The target was a DUF739 domain-containing protein from Pseudoramibacter sp.

Target sequence: MIDTDSLHKMMADRHYDDAKMAQKLGLSAEEFAHRMEIGIFGSDEIETMIKELDIQNPEAIFFSQN

Starting antibody Fv, numbered sequentially along each chain: VH: QVQLVQSGAEVKKPGSSVKVSCKASGGSIRYDVVSWVRQAPGQGLEWMGWIIPIYDKSNYAQKFQGRVIITADESSNTAYMELNSLKSEDTAVYYCAKKPYLPPGTRRGSSSDEFEIWGQGTMVTVSS VL: DIVLTQTPLSLPVSLGDQASISCRSSQSVVNSNGISYLHWYLQKPGQSPKLLIYKTSNRASGVPDRFSGSGSGTDFTLKISRVEAEDLGVYFCSQEYFLTRITFGAGTKLELK

Structure prediction before any mutation:
């Protein structure tokens, strides 16, 4: 699963709230909330988050269980 | 080249079950989405569901919810589709297809190809 | 579920003709960034489907440039500028808004007159 707590921390560090990130991903607020609840985002959505948040170690967020 | 090779044709009786395999070569399916799609004779394509093996998460079309089980075995690099309580209208060719799930920047030792690959299809015939 | 309606269902052509196939969705398949998760497949006789066009207009690897896709919102078009014999078969549109249920159009058979 994606480490959603770490993702939220990175969002906060880059001044993204849920609404701003949802907009960048092309999602409604409800759709974004569901993604966070289940811990699964689409491939394009992950790629966008890596770029917008300048994630240096994507494995730590997206492969956290191993 | 990456290929998906499916198990052979099957003839089944109504009420029984079938489990079709889809073995990938040339790269781990761990980081892919694997979908199952069927096509009844002379008809169009019908999506049944997908699996994301890294998360062990499946999603099914409503029509098949409760009858279909889609699984993956990473050690054999094989996806499976099991359809239960077979009926004559389940007679079809069953395809598996896969595409990358995770972006290149997040992958560990997986294929870098961005294209979708389909298996050769498995004919399942349900008759008395 | 999103219903995709293809027209025509059968498209007789001569080789060298231009061909145009329409796919209309019952709901918008475009996200707020303008990306439409609308794809096109070709199934040749006796073969598995193959991806031709993804996200409205991007050609898959190895697909000739005589194939083009366009559209937005609910109306999408696949065009073949000059039909060749290898292009004959059934064309399907599909939609996937990631993590949603995938649906296909009924297909358009491209066949010789």
């Amino acid at each position: 699963m994606i480490d959603t707590d770490s993702l939220h921390k990175m969002m906060a560090d880059r001044h993204y709230d849920d609404a701003k990130m949802a907009q960048k991903l092309g999602l409604s607020a409800e759709e974004f909330a569901h993604r966070m609840e289940i811990g699964i985002f689409g491939s394009d959505e992950i790629e966008t988050m890596i770029k917008e948040l300048d994630i240096q170690n994507p494995e730590a967020i997206f492969f956290s269980q191993n | 080249q990456v290929q998906l090779v499916q198990s052979g044709a099957e003839v089944k009786k109504p009420g029984s079950s079938v489990k079709v395999s889809c073995k990938a070569s040339g790269g781990s399916i761990r980081y892919d989405v694997v979908s199952w799609v069927r096509q009844a004779p002379g008809q169009g394509l019908e999506w049944m569901g997908w699996i994301i093996p890294i998360y062990d998460k499946s999603n099914y079309a409503q029509k098949f919810q409760g009858r279909v089980i889609i699984t993956a075995d990473e050690s054999s690099n094989t996806a499976y589709m099991e359809l239960n309580s077979l009926k004559s209208e389940d007679t079809a060719v069953y395809y598996c297809a896969k595409k990358p799930y995770l972006p290149p920047g997040t992958r560990r030792g997986s294929s870098s190809d961005e294209f979708e690959i389909w298996g050769q299809g498995t004919m399942v015939t349900v008759s008395s | 579920d999103i219903v995709l309606t293809q027209t025509p269902l059968s498209l007789p052509v001569s080789l060298g003709d231009q061909a145009s196939i329409s796919c209309r969705s019952s709901q918008s398949v475009v996200n707020s960034n303008g990306i439409s998760y609308l794809h096109w497949y070709l199934q040749k006789p006796g073969q598995s489907p193959k991806l031709l066009i993804y996200k409205t207009s991007n050609r898959a690897s190895g697909v000739p440039d005589r194939f083009s896709g366009s559209g937005s919102g609910t109306d999408f078009t696949l065009k073949i500028s000059r039909v060749e014999a290898e292009d004959l078969g059934v064309y399907f549109c599909s939609q996937e808004y990631f993590l949603t249920r995938i649906t296909f159009g009924a297909g358009t058979k491209l066949e010789l007159k």

All structures and outcomes here were computed, not measured, with each effect judged by comparing predicted interfaces.

Round 1 changed VH tyrosine 55 to asparagine, VH tyrosine 101 to serine and VL serine 32 to glycine. Tyr55, in CDR-H2, had lain against target Met1 and Ile40 and hydrogen-bonded to the Phe62 backbone. Tyr101, in CDR-H3, had bonded to target Phe41 and Ser43 and contacted Phe41, Gly42 and Ile46, while Ser32, in CDR-L1, had touched target Gly26. The variant was predicted to bind far worse than the starting sequence, which remained the working design. It could not be placed reliably. Losing both aromatic rings was a plausible cause, but the edits could not be separated.

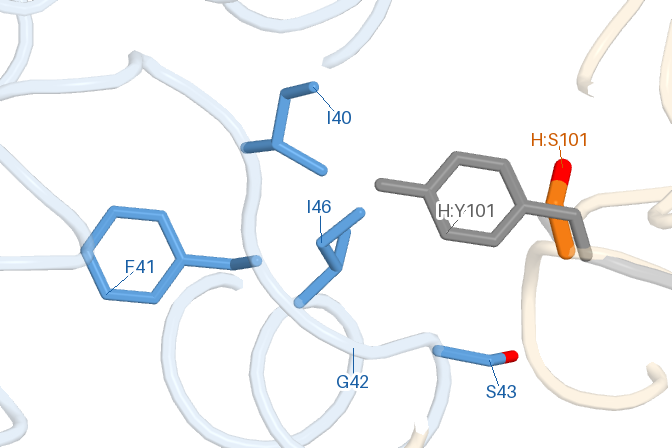
VH tyrosine 101 to serine, overlaid on the earlier pose near target Phe41, Ser43 and Ile46, with the old side chain gray, the new one orange and target residues blue. Each close-up shows one of several predicted models, with close polar atoms joined by dashes; some don't hold up in repeat predictions, and the text doesn't count them.

Round 2 changed VH arginine 108 to leucine, at a CDR-H3 position that had formed a salt bridge with target Glu59. The predicted outcome was a decline, and the edit was dropped. No dependable pose emerged. Leucine cannot pair with a carboxylate, so the lost charge was the likely reason.

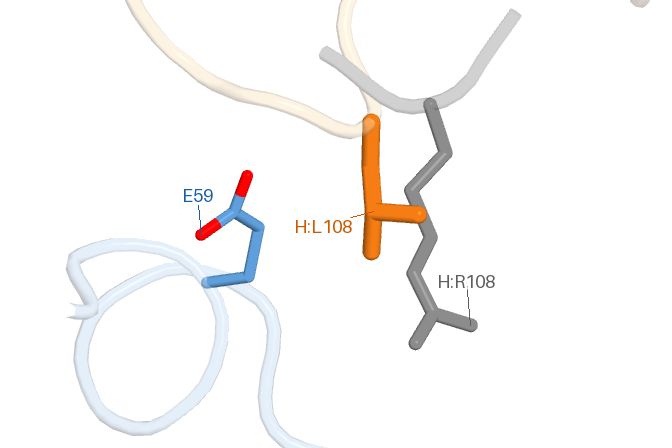
VH arginine 108 to leucine, with target Glu59.

Round 3 combined VH tyrosine 55 to valine, proline 103 to valine and threonine 106 to leucine. Tyr55 had its contacts around target Met1 and Ile40, and in CDR-H3, Pro103 had rested on target Glu47 and Thr106 on target Pro58. The variant came out far behind the working design in the prediction and was set aside. Its placement was uncertain. Removing proline may have relaxed the loop's shape, though that was not tested alone.

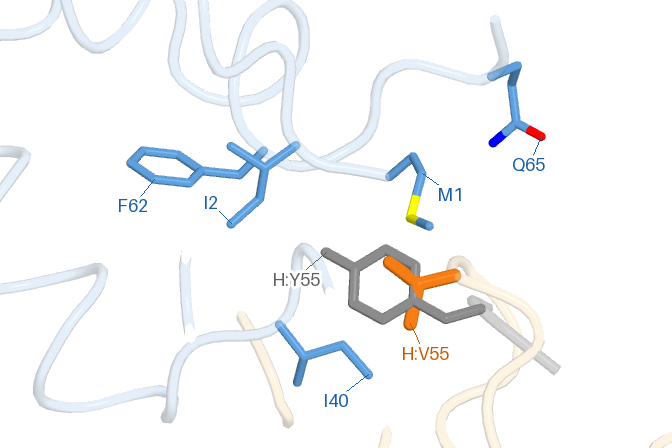
VH tyrosine 55 to valine, near target Met1, Ile40 and Phe62.

Round 4 changed VH tyrosine 55 to phenylalanine, VH proline 103 to lysine and VL phenylalanine 98 to isoleucine. Tyr55 had bonded to the target's Phe62 backbone, Pro103 had met target Glu47, and Phe98, in CDR-L3, had covered target Phe41 and Gly42. These edits left the predicted hold looser and were not kept. With no trustworthy pose, nothing showed whether lysine could reach Glu47 or which edit did the harm.

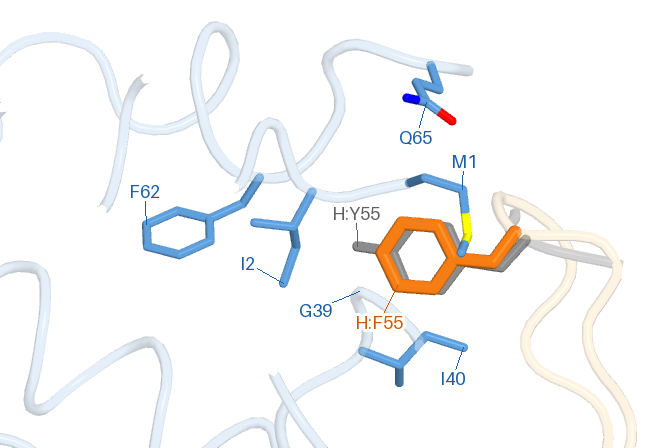
VH tyrosine 55 to phenylalanine, near target Met1, Ile40 and Phe62.

Round 5 changed VH arginine 107 to aspartate, glutamate 114 to asparagine and phenylalanine 115 to leucine, all in CDR-H3, along with VL valine 29 to isoleucine in CDR-L1. Arg107 had only grazed target Glu59, and the others had no lasting contact. The target was predicted to find this a tighter partner, and it became the working design.

None of the new residues touched the target consistently. Elsewhere, VH Ser112 gained hydrogen bonds to target Ser43 and Glu47, and VL Tyr37 settled against target Asp44. VH Tyr101 stopped packing on target Phe41, and VL Leu99 left target Arg35. The benefit seemed indirect, perhaps arising from loop shape.

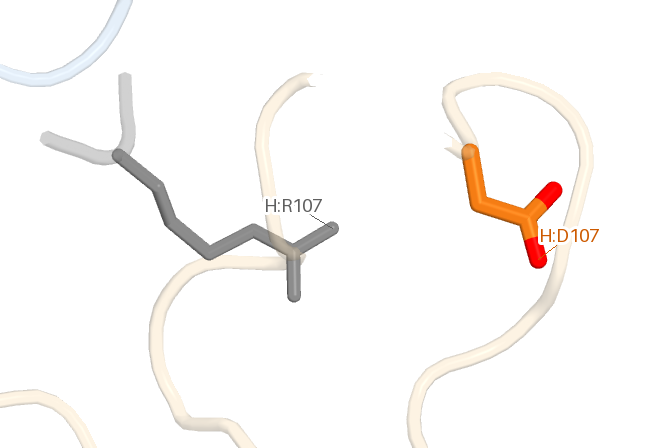
VH arginine 107 to aspartate, with the old binder overlaid on the new pose and no target residue near enough to draw.

Round 6 changed only VH tyrosine 55 to alanine. The ring had by then been lying against target Met1, Ile40 and Phe63. The edited binder was predicted to bind better and was carried forward.

Ala55 retained just the Phe63 contact. VH Arg30 gained a salt bridge with target Glu59, and VH Ile54 moved against the same residue, while VH Ser112 lost its new bonds and VH Tyr101 its bond to target Ser43. A smaller side chain probably let CDR-H1 and CDR-H2 sit closer to Glu59. The earlier setbacks involving position 55 had all included other edits, so they had not shown a need for tyrosine.

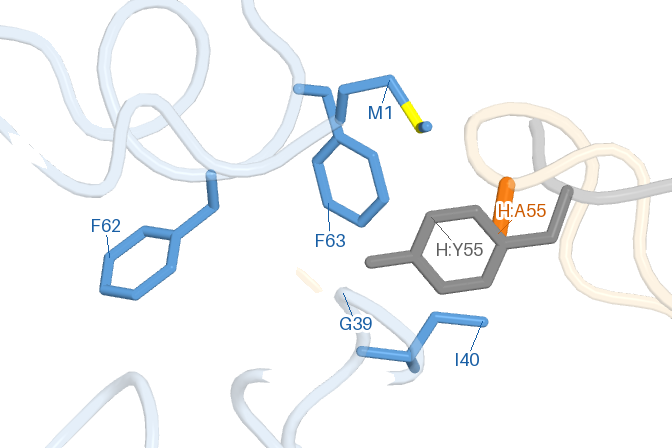
VH tyrosine 55 to alanine, near target Met1, Ile40 and Phe63.

Round 7 changed VH isoleucine 54 to tyrosine, VH glycine 105 to alanine and VL asparagine 33 to tyrosine. Ile54 had contacted target Glu59 and Phe63, and Gly105 had brushed target Gln56 and Pro58. Asn33 had bonded to the target's Gln23 backbone and rested on Gly26. The predicted outcome was a steep decline, so the edits were discarded. No clear binding arrangement was found. Every replacement was larger than the original, which suggested crowding.

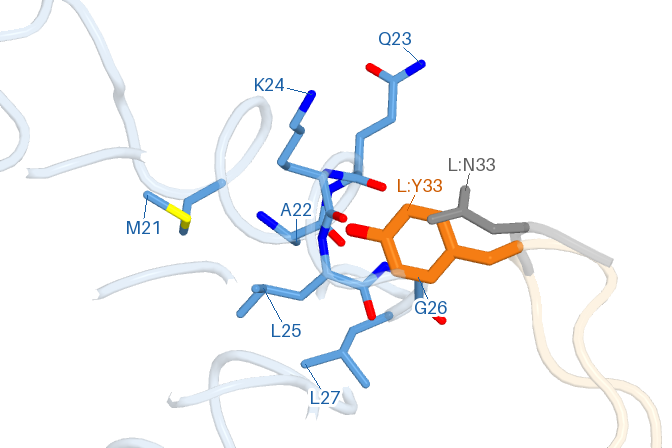
VL asparagine 33 to tyrosine, overlaid on the earlier pose near target Gln23, Lys24 and Gly26.

Round 8 changed VH tyrosine 101 to phenylalanine. The tyrosine had hydrogen-bonded to the backbone of target Phe41 and nestled against Ser43, Ile46 and Phe63. The variant was predicted to fall far behind the working design and was dropped. It had no reliable pose. Since only the hydroxyl had been removed, its bond to the target backbone appeared to be an anchor that the ring alone could not replace.

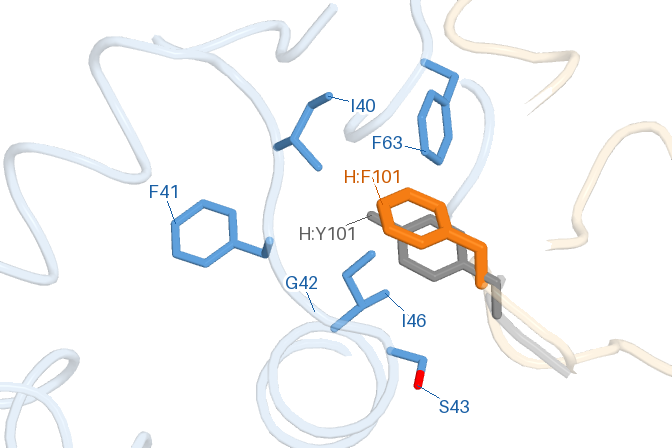
VH tyrosine 101 to phenylalanine, near target Phe41, Ser43, Ile46 and Phe63.

Round 9 changed VH arginine 30 to serine, VH tyrosine 101 to methionine and VL phenylalanine 98 to histidine. Arg30 had paired with target Glu59, and Tyr101 had bonded to target Phe41. Phe98 had spread over target Arg35, Ile38, Ile40, Phe41 and Gly42. The modelled hold became much looser, and the working design stayed. The complex was poorly defined. Methionine also lacks the hydroxyl, which might have been enough to explain the result, although the other edits could have contributed.

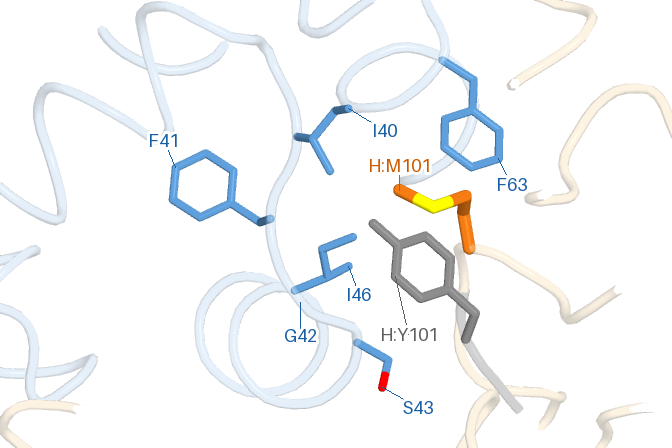
VH tyrosine 101 to methionine, near target Phe41, Ser43 and Ile46.

Round 10 changed VH arginine 30 to asparagine, at the CDR-H1 position bridging to target Glu59. The target was predicted to find this a looser partner, and the edit was not kept. Asn30 made no persistent contact, and VL Asn31 came away from target Gly26. The short, neutral amide probably lacked both the reach and the charge for Glu59.

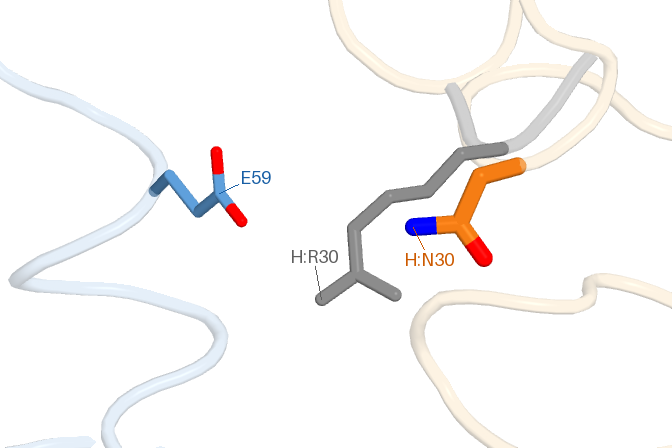
VH arginine 30 to asparagine, with target Glu59.

Round 11 changed VH arginine 30 to lysine, VH isoleucine 54 to valine, VL asparagine 31 to leucine and VL phenylalanine 98 to aspartate. Arg30 and Ile54 had both engaged target Glu59, with Ile54 also on Phe63. Asn31 had touched target Gly26, and Phe98 the patch from Arg35 to Gly42. The variant was predicted to bind far worse and was rejected.

The binder shifted on the target. Lys30 and Asp98 had no stable contacts, Val54 kept only Phe63, and Leu31 met target Glu31. New CDR-L1 hydrogen bonds evidently did not compensate. Aspartate probably suited the largely nonpolar patch poorly, and lysine's charge had not preserved the Glu59 bridge in this combination.

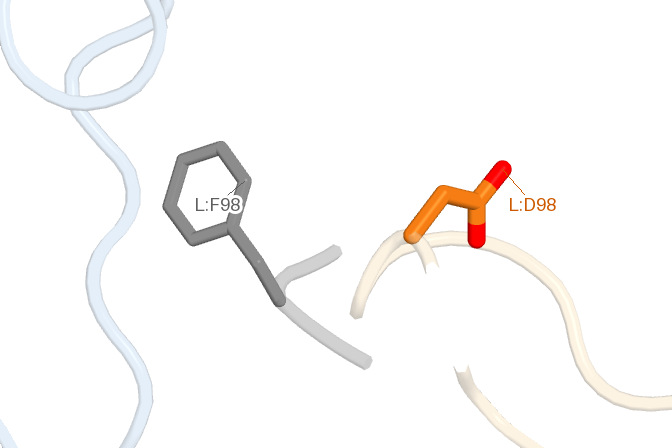
VL phenylalanine 98 to aspartate, with the old binder overlaid on the new pose and no target residue near enough to draw.

Round 12 changed VH alanine 55 to leucine, glycine 105 to serine and serine 111 to alanine, plus VL phenylalanine 98 to tyrosine. Ala55 had touched target Phe63, and Phe98 the patch around target Ile40. Gly105 had skimmed target Gln56 and Pro58, and Ser111 target Glu47. The predicted outcome was a large decline, and nothing was carried forward. The pose was unresolved. Added bulk at 55, 105 or 98 might have been responsible.

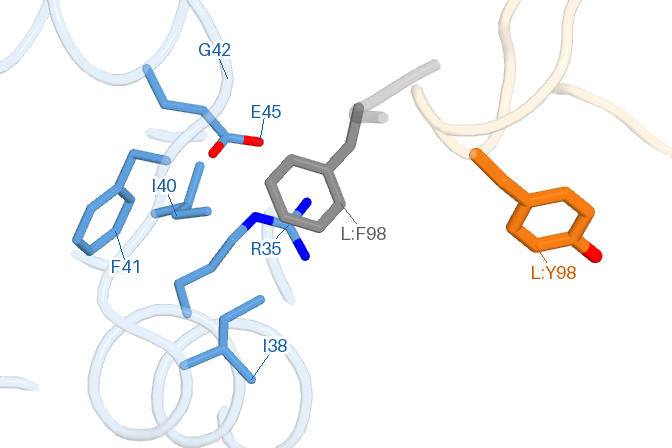
VL phenylalanine 98 to tyrosine, overlaid on the earlier pose near target Arg35, Ile38, Ile40 and Phe41.

Round 13 changed VH leucine 102 to tryptophan, VH serine 111 to valine, VL tyrosine 97 to leucine and VL phenylalanine 98 to valine. Leu102 had sat against target Ile46, Pro58, Glu59 and Phe63, and Phe98 on its usual patch. Ser111 had made glancing contact with target Glu47, and Tyr97 with target residues including Glu31 and Arg35. The variant came out behind the working design in the prediction and was set aside.

Trp102 kept the leucine's partners and added a hydrogen bond to Glu59, but the pose moved, and VH Arg30, Tyr31 and Ile54 lost interactions with that glutamate. Val98 met only target Glu45, Leu97 grazed Arg35, and Val111 had no steady partner. The larger residue at 102 or the smaller one at 98 could have tilted the binder.

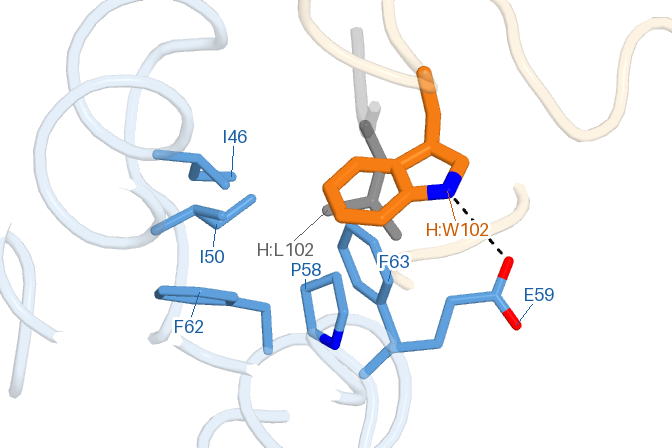
VH leucine 102 to tryptophan, near target Ile46, Pro58, Glu59 and Phe63.

Round 14 changed VH tyrosine 31 to leucine, serine 110 to valine and serine 112 to arginine, with VL tyrosine 37 to arginine. Tyr31 had hydrogen-bonded to target Glu59, and Tyr37, in CDR-L1, to target Asp44. Both serines had lightly touched target Glu47, and Ser112 also Asp44. The edits left the predicted hold far looser and were dropped.

Leu31 touched Glu59 without bonding, and Val110 and Arg112 only brushed Glu47. Arg37 formed salt bridges with target Asp44 and Glu45 but came close to the positive target Arg35. VL Ser32 and Asn33 lost bonds to the target backbone. Repulsion and lost hydrogen bonds may have outweighed the new charge pairs.

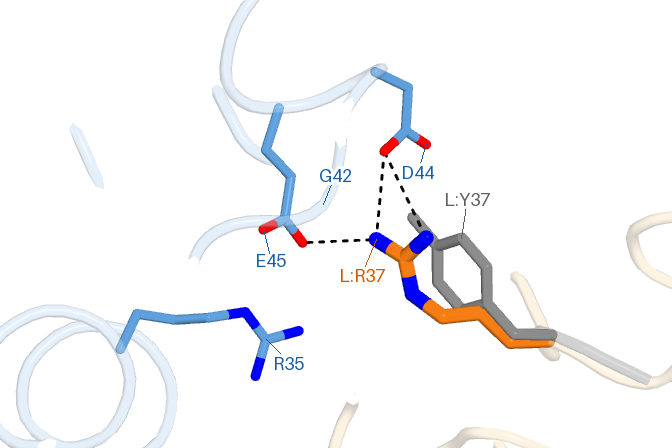
VL tyrosine 37 to arginine, with the old binder overlaid on the new pose, near target Arg35, Asp44 and Glu45.

Round 15 changed VH alanine 55 to valine, at the position touching target Phe63. The target was predicted to find this an essentially unchanged partner, and alanine stayed. Val55 also reached target Ile40, and VH Tyr101 and VL Tyr97 gained hydrogen bonds, but VH Leu102 came off target Ile46 and Glu59. The gains and losses apparently cancelled. Valine was thus tolerated here, which hinted that the trouble in round 3 had lain with the accompanying edits or the earlier background.

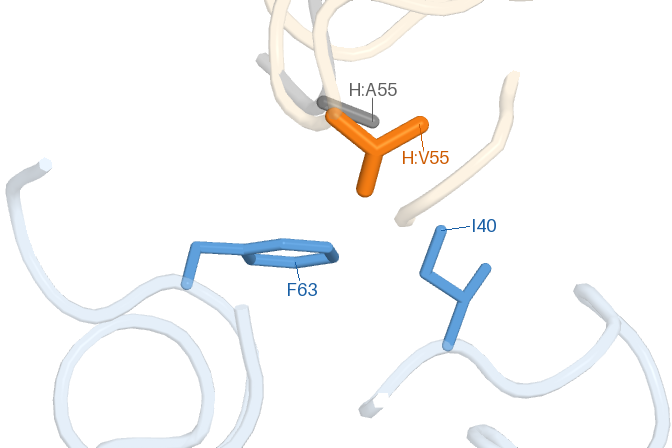
VH alanine 55 to valine, with target Ile40 and Phe63.

Round 16 changed VL serine 32 to glutamine. The serine had bonded backbone to backbone with target Gly26, and through its side chain to the Gly26 and Leu27 backbones. The variant was predicted to bind about equally well, and serine was retained. Gln32 preserved the main-chain bond and traded the side-chain bonds for packing on the same residues. That main-chain bond needs no particular side chain, which may explain the tolerance.

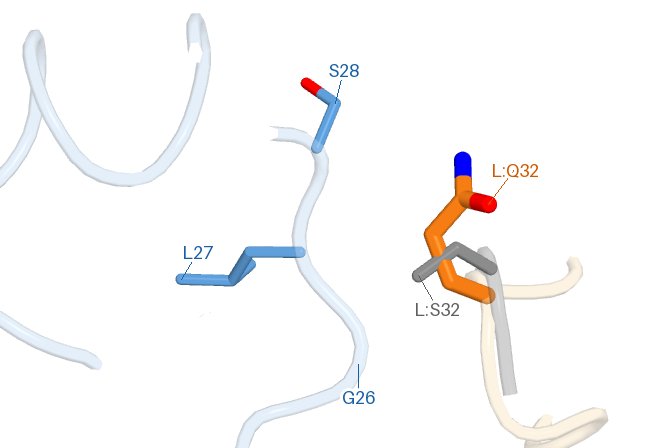
VL serine 32 to glutamine, with target Gly26, Leu27 and Ser28.

Round 17 changed VH proline 100 to glutamate, VH serine 112 to valine and VL tyrosine 37 to phenylalanine. Pro100 had just reached target Ser43, Ser112 had grazed target Asp44 and Glu47, and Tyr37 had hydrogen-bonded to Asp44. The predicted outcome was a large improvement, and this became the working design.

Glu100 bonded to Ser43 through its backbone, Phe37 rested on Asp44, and Val112 made no regular contact. VH Tyr101 regained its backbone bond to Ser43, while VH Thr106 met target Ile50 and bonded to Asp54. Replacing proline frees a backbone amide and loosens its geometry, which may have let CDR-H3 seat better, but no edit could be credited alone.

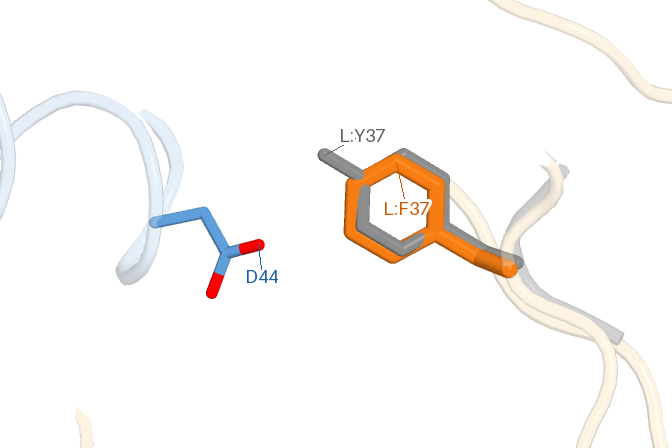
VL tyrosine 37 to phenylalanine, with target Asp44.

Round 18 changed VH tyrosine 101 to glycine. The tyrosine had bonded to target Phe41 and Ser43 and packed against Ser43, Ile46 and Phe63. The variant was predicted to land far behind the working design and was discarded. No convincing pose remained. Glycine removed both ring and hydroxyl, in keeping with the inference that this site needed the whole tyrosine.

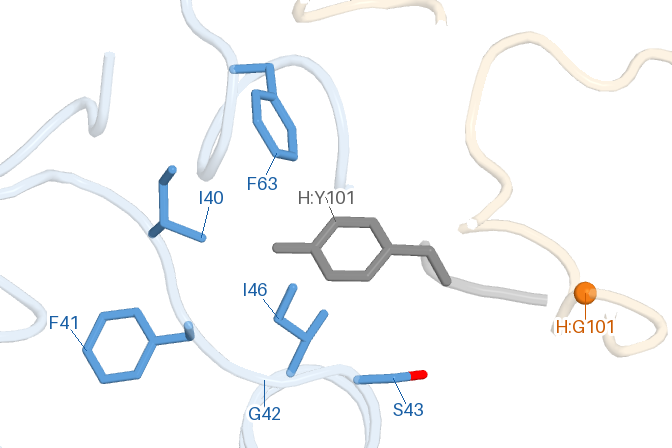
VH tyrosine 101 to glycine, overlaid on the earlier pose near target Phe41, Ser43, Ile46 and Phe63.

The best design was the one from round 17, with a confidently modelled interface and far better predicted binding than the start. It carried VH Ala55, Glu100, Asp107, Val112, Asn114 and Leu115, with VL Ile29 and Phe37.

Final sequence: VH: QVQLVQSGAEVKKPGSSVKVSCKASGGSIRYDVVSWVRQAPGQGLEWMGWIIPIADKSNYAQKFQGRVIITADESSNTAYMELNSLKSEDTAVYYCAKKEYLPPGTDRGSSVDNLEIWGQGTMVTVSS VL: DIVLTQTPLSLPVSLGDQASISCRSSQSIVNSNGISFLHWYLQKPGQSPKLLIYKTSNRASGVPDRFSGSGSGTDFTLKISRVEAEDLGVYFCSQEYFLTRITFGAGTKLELK

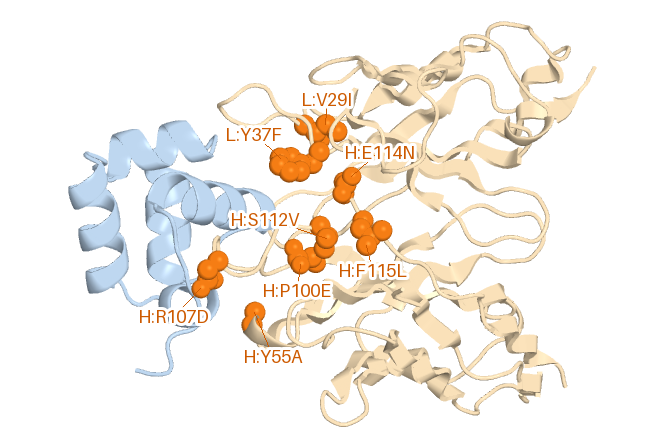
The final complex, with the target pale blue, the binder pale orange and side chains that differ from the start as orange spheres.

Above all, the predictions favored tyrosine at VH 101, with its hydroxyl on the backbone of target Phe41 and its ring against Ile46 and Phe63. They also favored arginine at VH 30 facing target Glu59, and a small nonpolar residue, alanine or valine, at VH 55 beside target Phe63.

Support for the other positions came from contacts and combined edits, so it was less certain. VH Tyr31 and Ile54 helped surround target Glu59, while VH Leu102, Pro103 and Thr106 covered the target surface from Ile46 to Glu59. Replacing proline at VH 100 accompanied a backbone bond to target Ser43. VL Phe98 covered the patch around target Ile38, Ile40 and Phe41, and every variant that replaced it fared worse. VL Phe37 and Lys55 met target Asp44, and VL residues 31 to 33 held the target's Gly26 loop, with either serine or glutamine accepted at 32.

The predictions argued most clearly against removing the VH 101 hydroxyl or giving up an arginine paired with target Glu59. More tentatively, they disfavored bulky residues at VH 54 and 55, a charge at VL 98, and a positive side chain near target Arg35.